Sequence changes in a minibinder against an Lcl C-terminal domain protein

The target was an Lcl C-terminal domain-containing protein from Psychrosphaera.

Target sequence: MILSTQAFAVQQCDGSSVTTDDEDFVISEDEPSIVTHSTTGLSWSRCLVGQVWNNDDETCDGTGKQLTWQEALQLSTSYELEQKTGWRVPNIKELASIVERNCVSPSANLTIFDNTPAQSFWSSSPNTAAGQSNEAWAVTFSNGRLDSKLKQQDFYVRMVKYAE

Starting binder sequence: NFFSDFFEDFDEDELEDSEYDEEILEELAEDYRGLKDVEVLGTYAYTKDGRNYAILKLKQGNDIYYLAYEIEDELILQVAKKKQ

A model of the two together, with the target as the first chain:
Amino acid sequence: MILSTQAFAVQQCDGSSVTTDDEDFVISEDEPSIVTHSTTGLSWSRCLVGQVWNNDDETCDGTGKQLTWQEALQLSTSYELEQKTGWRVPNIKELASIVERNCVSPSANLTIFDNTPAQSFWSSSPNTAAGQSNEAWAVTFSNGRLDSKLKQQDFYVRMVKYAE
Amino acid sequence: NFFSDFFEDFDEDELEDSEYDEEILEELAEDYRGLKDVEVLGTYAYTKDGRNYAILKLKQGNDIYYLAYEIEDELILQVAKKKQ
């Protein structure tokens, strides 16, 4: 079987124990575009950078922006959502914590993070290995794999902050 | 909250070398020096309870930010950001 980048693949989950249980995510009625992951103490934007929260439909509208690693860091220095500061690009461990290991295409909890593309997302973690200073860590949500990628590639970003 | 306690007690003048590689701090700073309208004001190393941290102090426009990273076996894990 030849597998290609099929953006239209339907999510497939194996039905066993989930790794991103719905019950561990808390959404406030006042700020429905933000979700708090109780087991990690992190708050996440439900929408990707470049998407717009739609209160009427309760959806993240749009395709999202794909940014270079430097553009993602630049945006995070002053990013605000719901008039809150402290938003940043997640580190590689934080980003991995919202991978749903029981699913592919995407490897994400679509109840919480709907409209998640099965594509690569930047972390804030550079690759510090000798000779790899042009790379940083990312998660590819088609299968949840962590890989080091060239900083000049354009990937999606989901912002995170410490929960209040 | 660990991070709140950390920033409340942080003293830039008491910086000392930690057990982690100084070159990691320099590379981290260089990633930010390339950003538009961002100035790196300082880099600091801090060890607490056997864990190694790096702090990057940035100025963007008129605002001051502290970025906190945990350094774990050469992983650089930004764990917090605080606007001064």

All structures and binding effects here were computed rather than measured, so experiments might tell a different story.

Variant 1. With glutamate in place of Tyr32, serine in place of Gln60 and alanine in place of Glu74, the binder was predicted to bind far less tightly than the parent sequence, the best design so far. Tyr32 had rested against target Leu73, Gln60 had hydrogen-bonded to target Thr77, and the Glu74 backbone to target Thr128. The variant could not be placed reliably, leaving its contacts unknown, and was discarded.

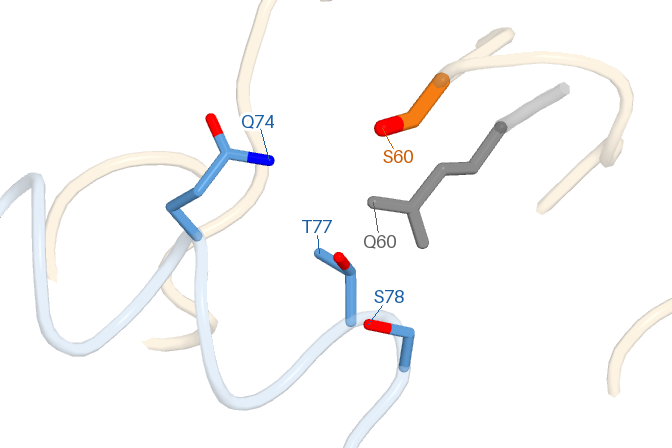
Serine (orange) in place of Gln60 (gray), overlaid on the parent's pose, with target Gln74, Thr77 and Ser78 in blue. Throughout, dashed lines are the polar contacts of just the one model drawn; a bond that most other predictions lack is treated as absent in the text.

Variant 2. When the binder took on arginine in place of Leu35, aspartate in place of Glu74 and leucine in place of Ala80, the result was a large loss of predicted binding. Leu35, in a loop, had nestled against target Gln70, Leu73 and Gln74. A long, charged arginine may have fitted poorly there, but no dependable complex emerged to show this.

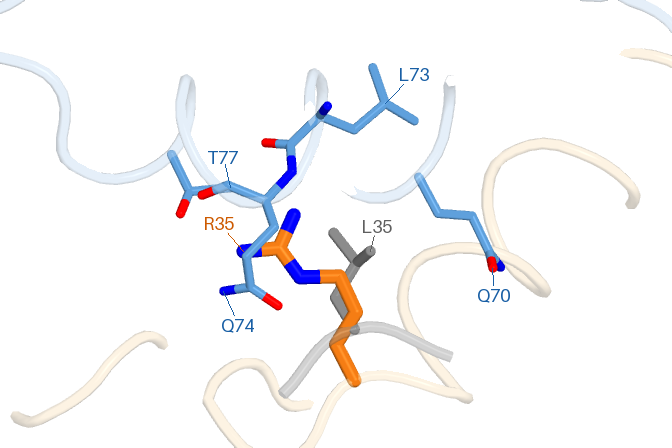
Arginine in place of Leu35, overlaid on the parent's pose, with target Gln70, Leu73 and Gln74.

Variant 3. Glutamate in place of Tyr32, histidine in place of Glu72 and threonine in place of Lys81 amounted to a downgrade in modelled binding. Glu32 only grazed target Leu73, and His72 lost the salt bridge to target Lys93. Threonine, probably too short, lost lysine's hydrogen bonds to the backbone of target Ser76 and Trp87. Contacts gained elsewhere apparently did not compensate.

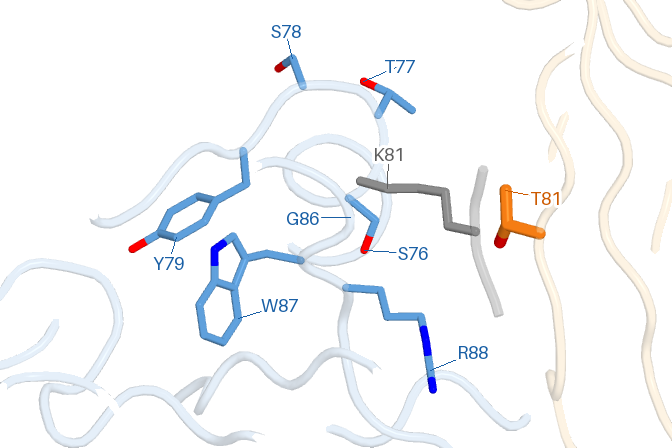
Threonine in place of Lys81, with target Ser76, Gly86 and Trp87.

Variant 4. With isoleucine in place of Val38, glutamate in place of Leu75 and phenylalanine in place of Leu77, predicted affinity was higher than the parent's. On the binder's fourth strand, Phe77 kept leucine's contacts with target Asn91 and Lys93 and added Ile92. Ile38 reached target Thr77, whereas valine had merely brushed target Gln74; position 75 stayed peripheral. Fuller nonpolar packing plausibly helped, though no replacement was tested alone. This variant became the parent sequence.

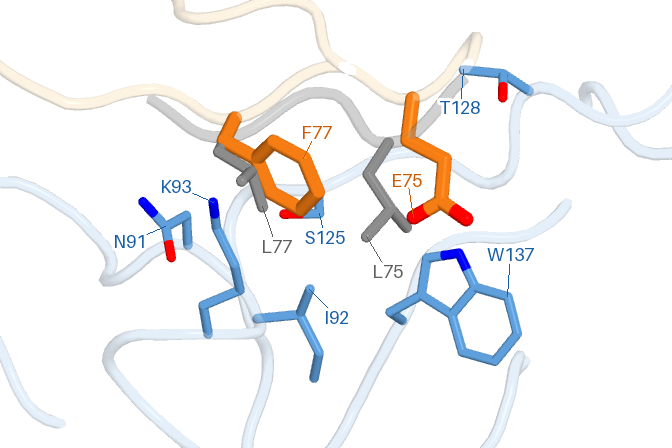
Phenylalanine in place of Leu77 and glutamate in place of Leu75, with target Asn91, Ile92, Lys93 and Thr128.

Variant 5. For predicted binding, glutamine in place of Glu27, lysine in place of Gly34 and alanine in place of Ile76 were very harmful. Gln27 gained a hydrogen bond to the backbone of target Asn127, and Lys34 met target Gln70. However, the small Ala76 scarcely reached target Pro126, against which isoleucine had packed, and binder Lys81 let go of target Thr77. These losses may have outweighed the gains.

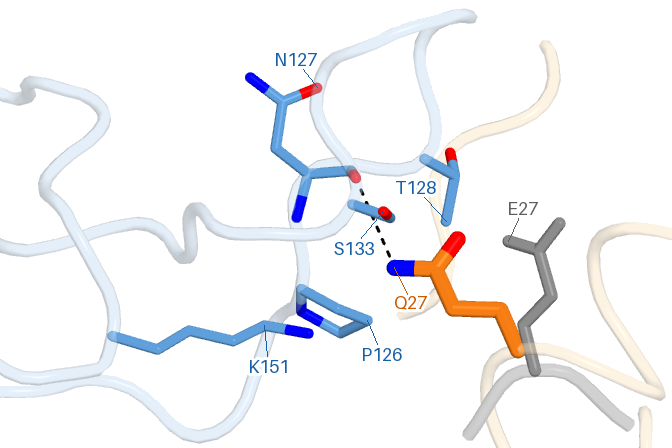
Glutamine in place of Glu27, with target Asn127 and Ser133.

Variant 6. With lysine in place of Gly34, alanine in place of Leu35 and leucine in place of Gln78, the binder was expected to bind about as tightly as the parent sequence. Lys34 picked up target Gln70, while Ala35 retained only target Gln74. Leu78 lost a backbone hydrogen bond to target Arg88 but added packing against target Ser124. Gains and losses perhaps balanced, and the parent was kept.

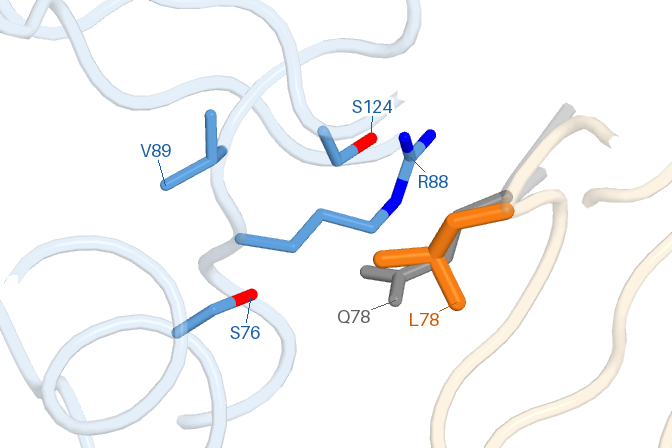
Leucine in place of Gln78, with target Arg88 and Ser124.

Variant 7. Giving the binder glutamine in place of Asp31, tyrosine in place of Lys36 and asparagine in place of Lys83 produced a large loss of computed binding. On the binder's helix, Gln31 traded a salt bridge with target Lys151 for hydrogen bonds, while Asn83 lost the salt bridge to target Glu80. Tyr36 preserved the backbone bond to target Gln74, making the missing charge pairs the likelier cause.

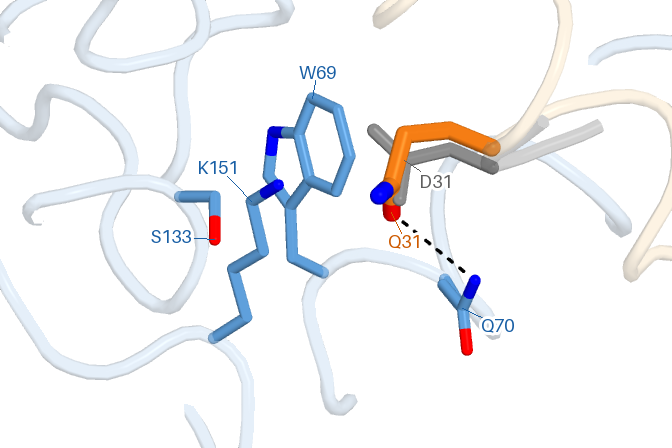
Glutamine in place of Asp31, with target Trp69, Gln70 and Lys151.

Variant 8. Tyrosine in place of Phe77, leucine in place of Gln78 and serine in place of Lys81 were a predicted downgrade. Tyr77 kept phenylalanine's partners, and Leu78 behaved as in variant 6. Lys81 had hydrogen-bonded to the backbone of target Ser76, Thr77 and Trp87, but serine reached only Ser76. Lysine's long, amine-tipped side chain probably suited those backbone oxygens better.

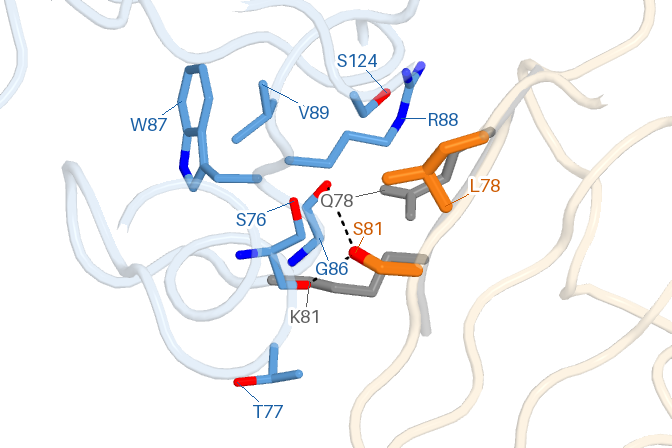
Serine in place of Lys81 and leucine in place of Gln78, with target Ser76, Thr77, Trp87 and Arg88.

Variant 9. With alanine in place of Gln60, tyrosine in place of Phe77 and leucine in place of Gln78, modelled affinity was far lower than the parent's. No trustworthy pose was found. The latter two replacements also appeared in the less damaging variant 8, casting suspicion on the removal of Gln60, which had hydrogen-bonded to target Ser78.

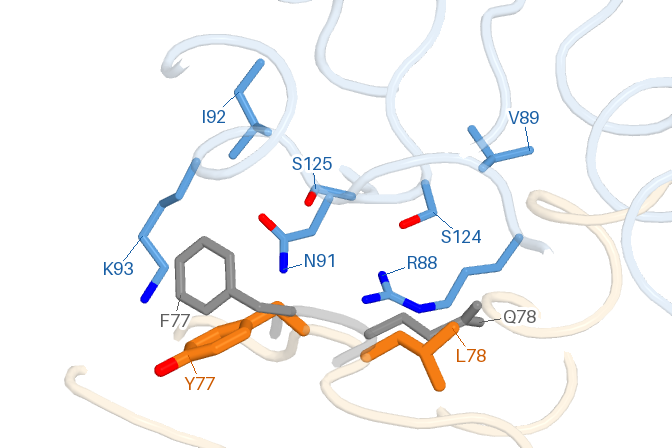
Tyrosine in place of Phe77 and leucine in place of Gln78, overlaid on the parent's pose, with target Arg88, Asn91 and Lys93.

Variant 10. For computed binding, phenylalanine in place of both Leu28 and Gln60, with arginine in place of Phe77, was strongly detrimental. Phe28 lay against target Pro126, and Phe60 touched target Thr77 and Ser78 without glutamine's hydrogen bond. Arg77 lost target Ile92 and brought positive charge beside target Lys93, whose salt bridge with binder Glu72 disappeared. Repulsion likely contributed.

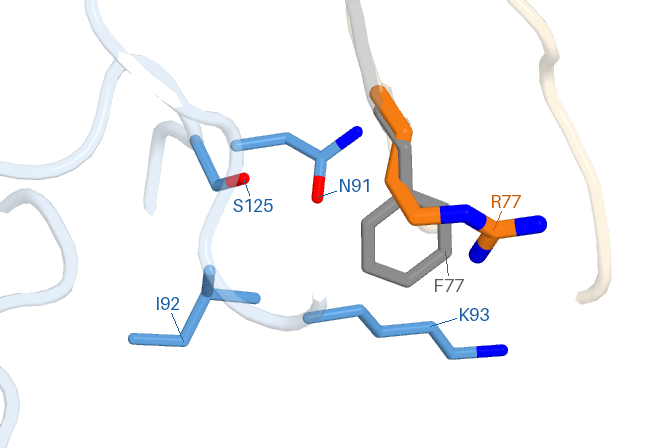
Arginine in place of Phe77, with target Asn91, Ile92 and Lys93.

Variant 11. With tryptophan in place of Phe3 and arginine in place of both Tyr65 and Lys81, the binder was predicted to hold the target much less tightly. Trp3 lost contact with target Thr40, and Arg65 gave up most of tyrosine's packing against target Thr77 and Ser78. Arg81 made no lasting contact, suggesting that positive charge alone could not reproduce lysine's fit.

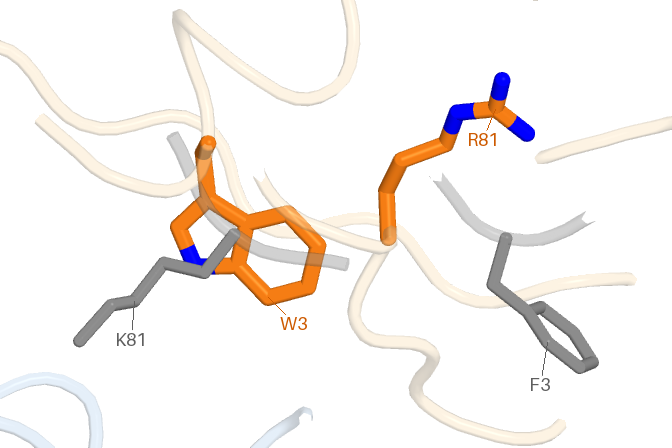
Arginine in place of Lys81 and tryptophan in place of Phe3, with the parent overlaid on the new pose and no target residue near enough to draw.

Variant 12. When the binder took on isoleucine in place of Asn1, histidine in place of Phe3 and valine in place of Ile76, predicted binding fell sharply. Ile1 made only glancing contact, His3 met target Tyr162 instead of Thr40, and Val76 lost target Pro126. Shortening residue 76 had again accompanied a decline, but the binder also shifted and its Tyr65 disengaged, so the cause remained uncertain.

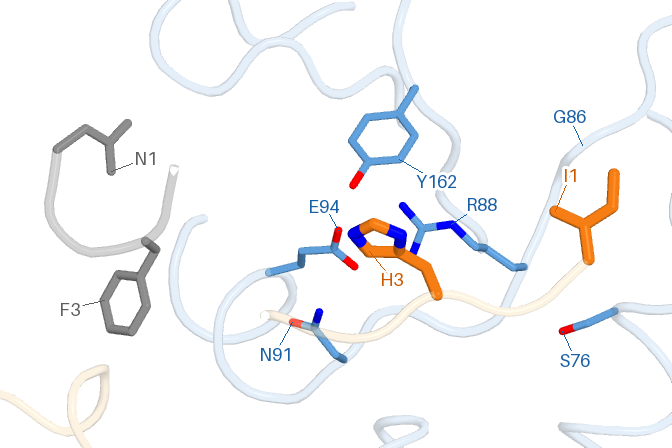
Histidine in place of Phe3 and isoleucine in place of Asn1, with the parent overlaid on the new pose and target Ser76, Gly86 and Tyr162 drawn.

Variant 13. Threonine in place of Ile24, leucine in place of Asp31 and serine in place of Gln60 made for a severe downgrade in modelled binding. Thr24 lost target Thr128, and the shorter Ser60 no longer bonded to target Ser78. Leu31 lay against target Trp69 and Pro126 but could not pair with target Lys151. As in variant 7, removing the negative charge may have been costly.

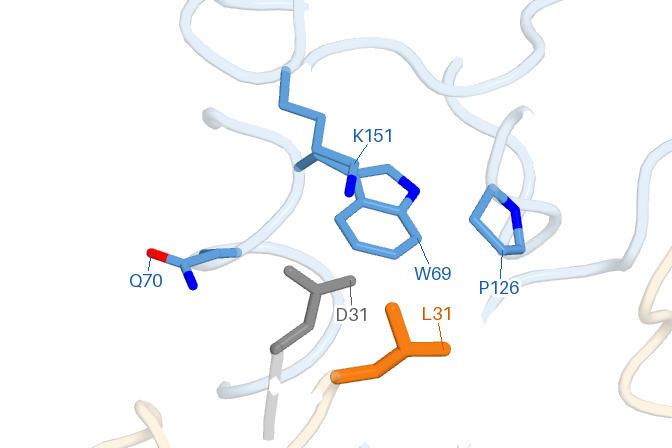
Leucine in place of Asp31, with target Trp69, Pro126 and Lys151.

Variant 14. With asparagine in place of Lys36, threonine in place of Ile38 and tyrosine in place of Ala80, expected affinity was far below the parent's. Asn36 kept the backbone bond to target Gln74, but the smaller, polar Thr38 lost target Thr77. Tyr80 touched target Gly86 instead of Tyr162, and binder Val79 lost its backbone bond to target Tyr162. The bulky ring may have disturbed the strand's fit.

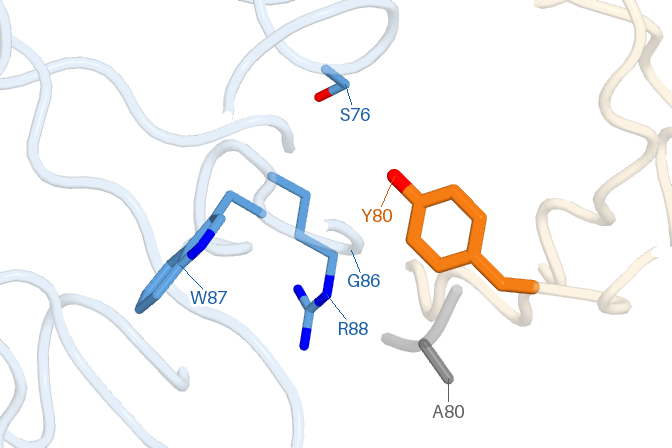
Tyrosine in place of Ala80, with the parent overlaid on the new pose and target Gly86, Trp87 and Arg88 drawn.

Variant 15. For predicted binding, valine in place of Ile24, phenylalanine in place of Leu35 and valine in place of Glu75 were very damaging. Ile24 had leaned on target Thr128, which Glu75 had only skimmed. Phe35 may have crowded target Gln70, Leu73 and Gln74, but without a credible pose, contacts could not explain the result.

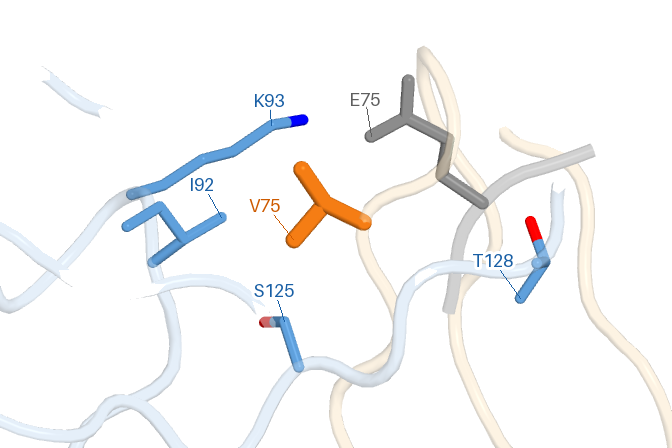
Valine in place of Glu75, with target Lys93 and Thr128.

Variant 16. With glutamate in place of Asn1, arginine in place of Phe6 and glycine in place of Leu35, the binder was predicted to bind more tightly. Glu1 only brushed the target, Arg6 lost target Tyr162, and Gly35 shed leucine's packing, so direct contacts did not explain the gain. Glycine's flexibility may have let its neighbours resettle: binder Asp31 gained contacts with target Gln70 and Gln74, and binder Ile38 moved from target Thr77 to Gln74. All three replacements were kept.

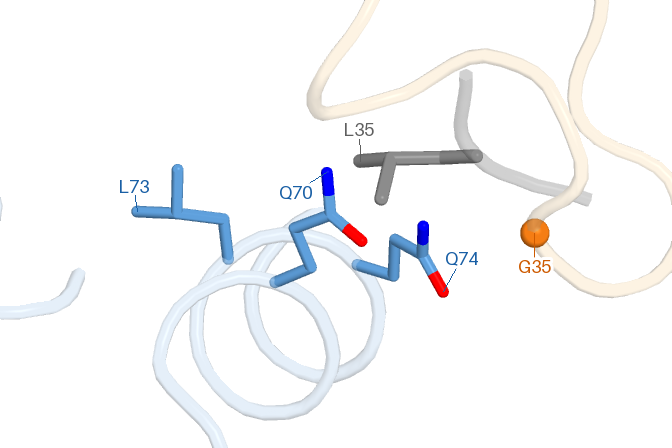
Glycine in place of Leu35, with target Gln70, Leu73 and Gln74.

Variant 16 was the best design overall, with a confidently modelled interface and far better predicted binding than the start. It combined Ile38, Glu75 and Phe77 from variant 4 with Glu1, Arg6 and Gly35.

Final binder sequence: EFFSDRFEDFDEDELEDSEYDEEILEELAEDYRGGKDIEVLGTYAYTKDGRNYAILKLKQGNDIYYLAYEIEDEEIFQVAKKKQ

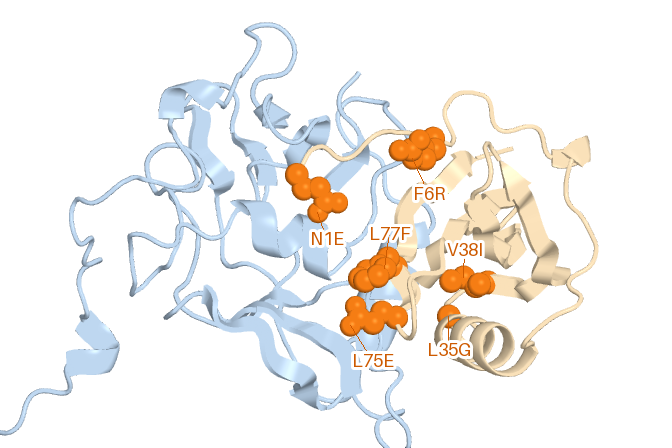
The final complex, with the target pale blue, the binder pale orange and side chains that differ from the start as orange spheres.

Because replacements always came in groups, each positional preference was an inference. The predictions favored a fourth binder strand held by backbone hydrogen bonds to target Arg88, Asn91 and Tyr162. Along it, they favored isoleucine at 76 against target Pro126, phenylalanine at 77 against target Asn91, Ile92 and Lys93, and lysine at 81 to reach the target backbone around Ser76 and Trp87. They also favored complementary charges, with binder Asp31, Glu72 and Lys83 facing target Lys151, Lys93 and Glu80, respectively.

Along the target stretch from Gln70 to Ser78, the preferred binder had tyrosines at 32 and 65, a nonpolar isoleucine at 38, a hydrogen-bonding glutamine at 60 and glycine at 35, while its Phe3 rested near target Thr40. The predictions argued against positive charge at binder position 77, neutralizing Asp31, shortening Gln60, Ile76 or Lys81, and adding bulk at 35 or 80. New contacts elsewhere seldom appeared to repay the loss of these interactions.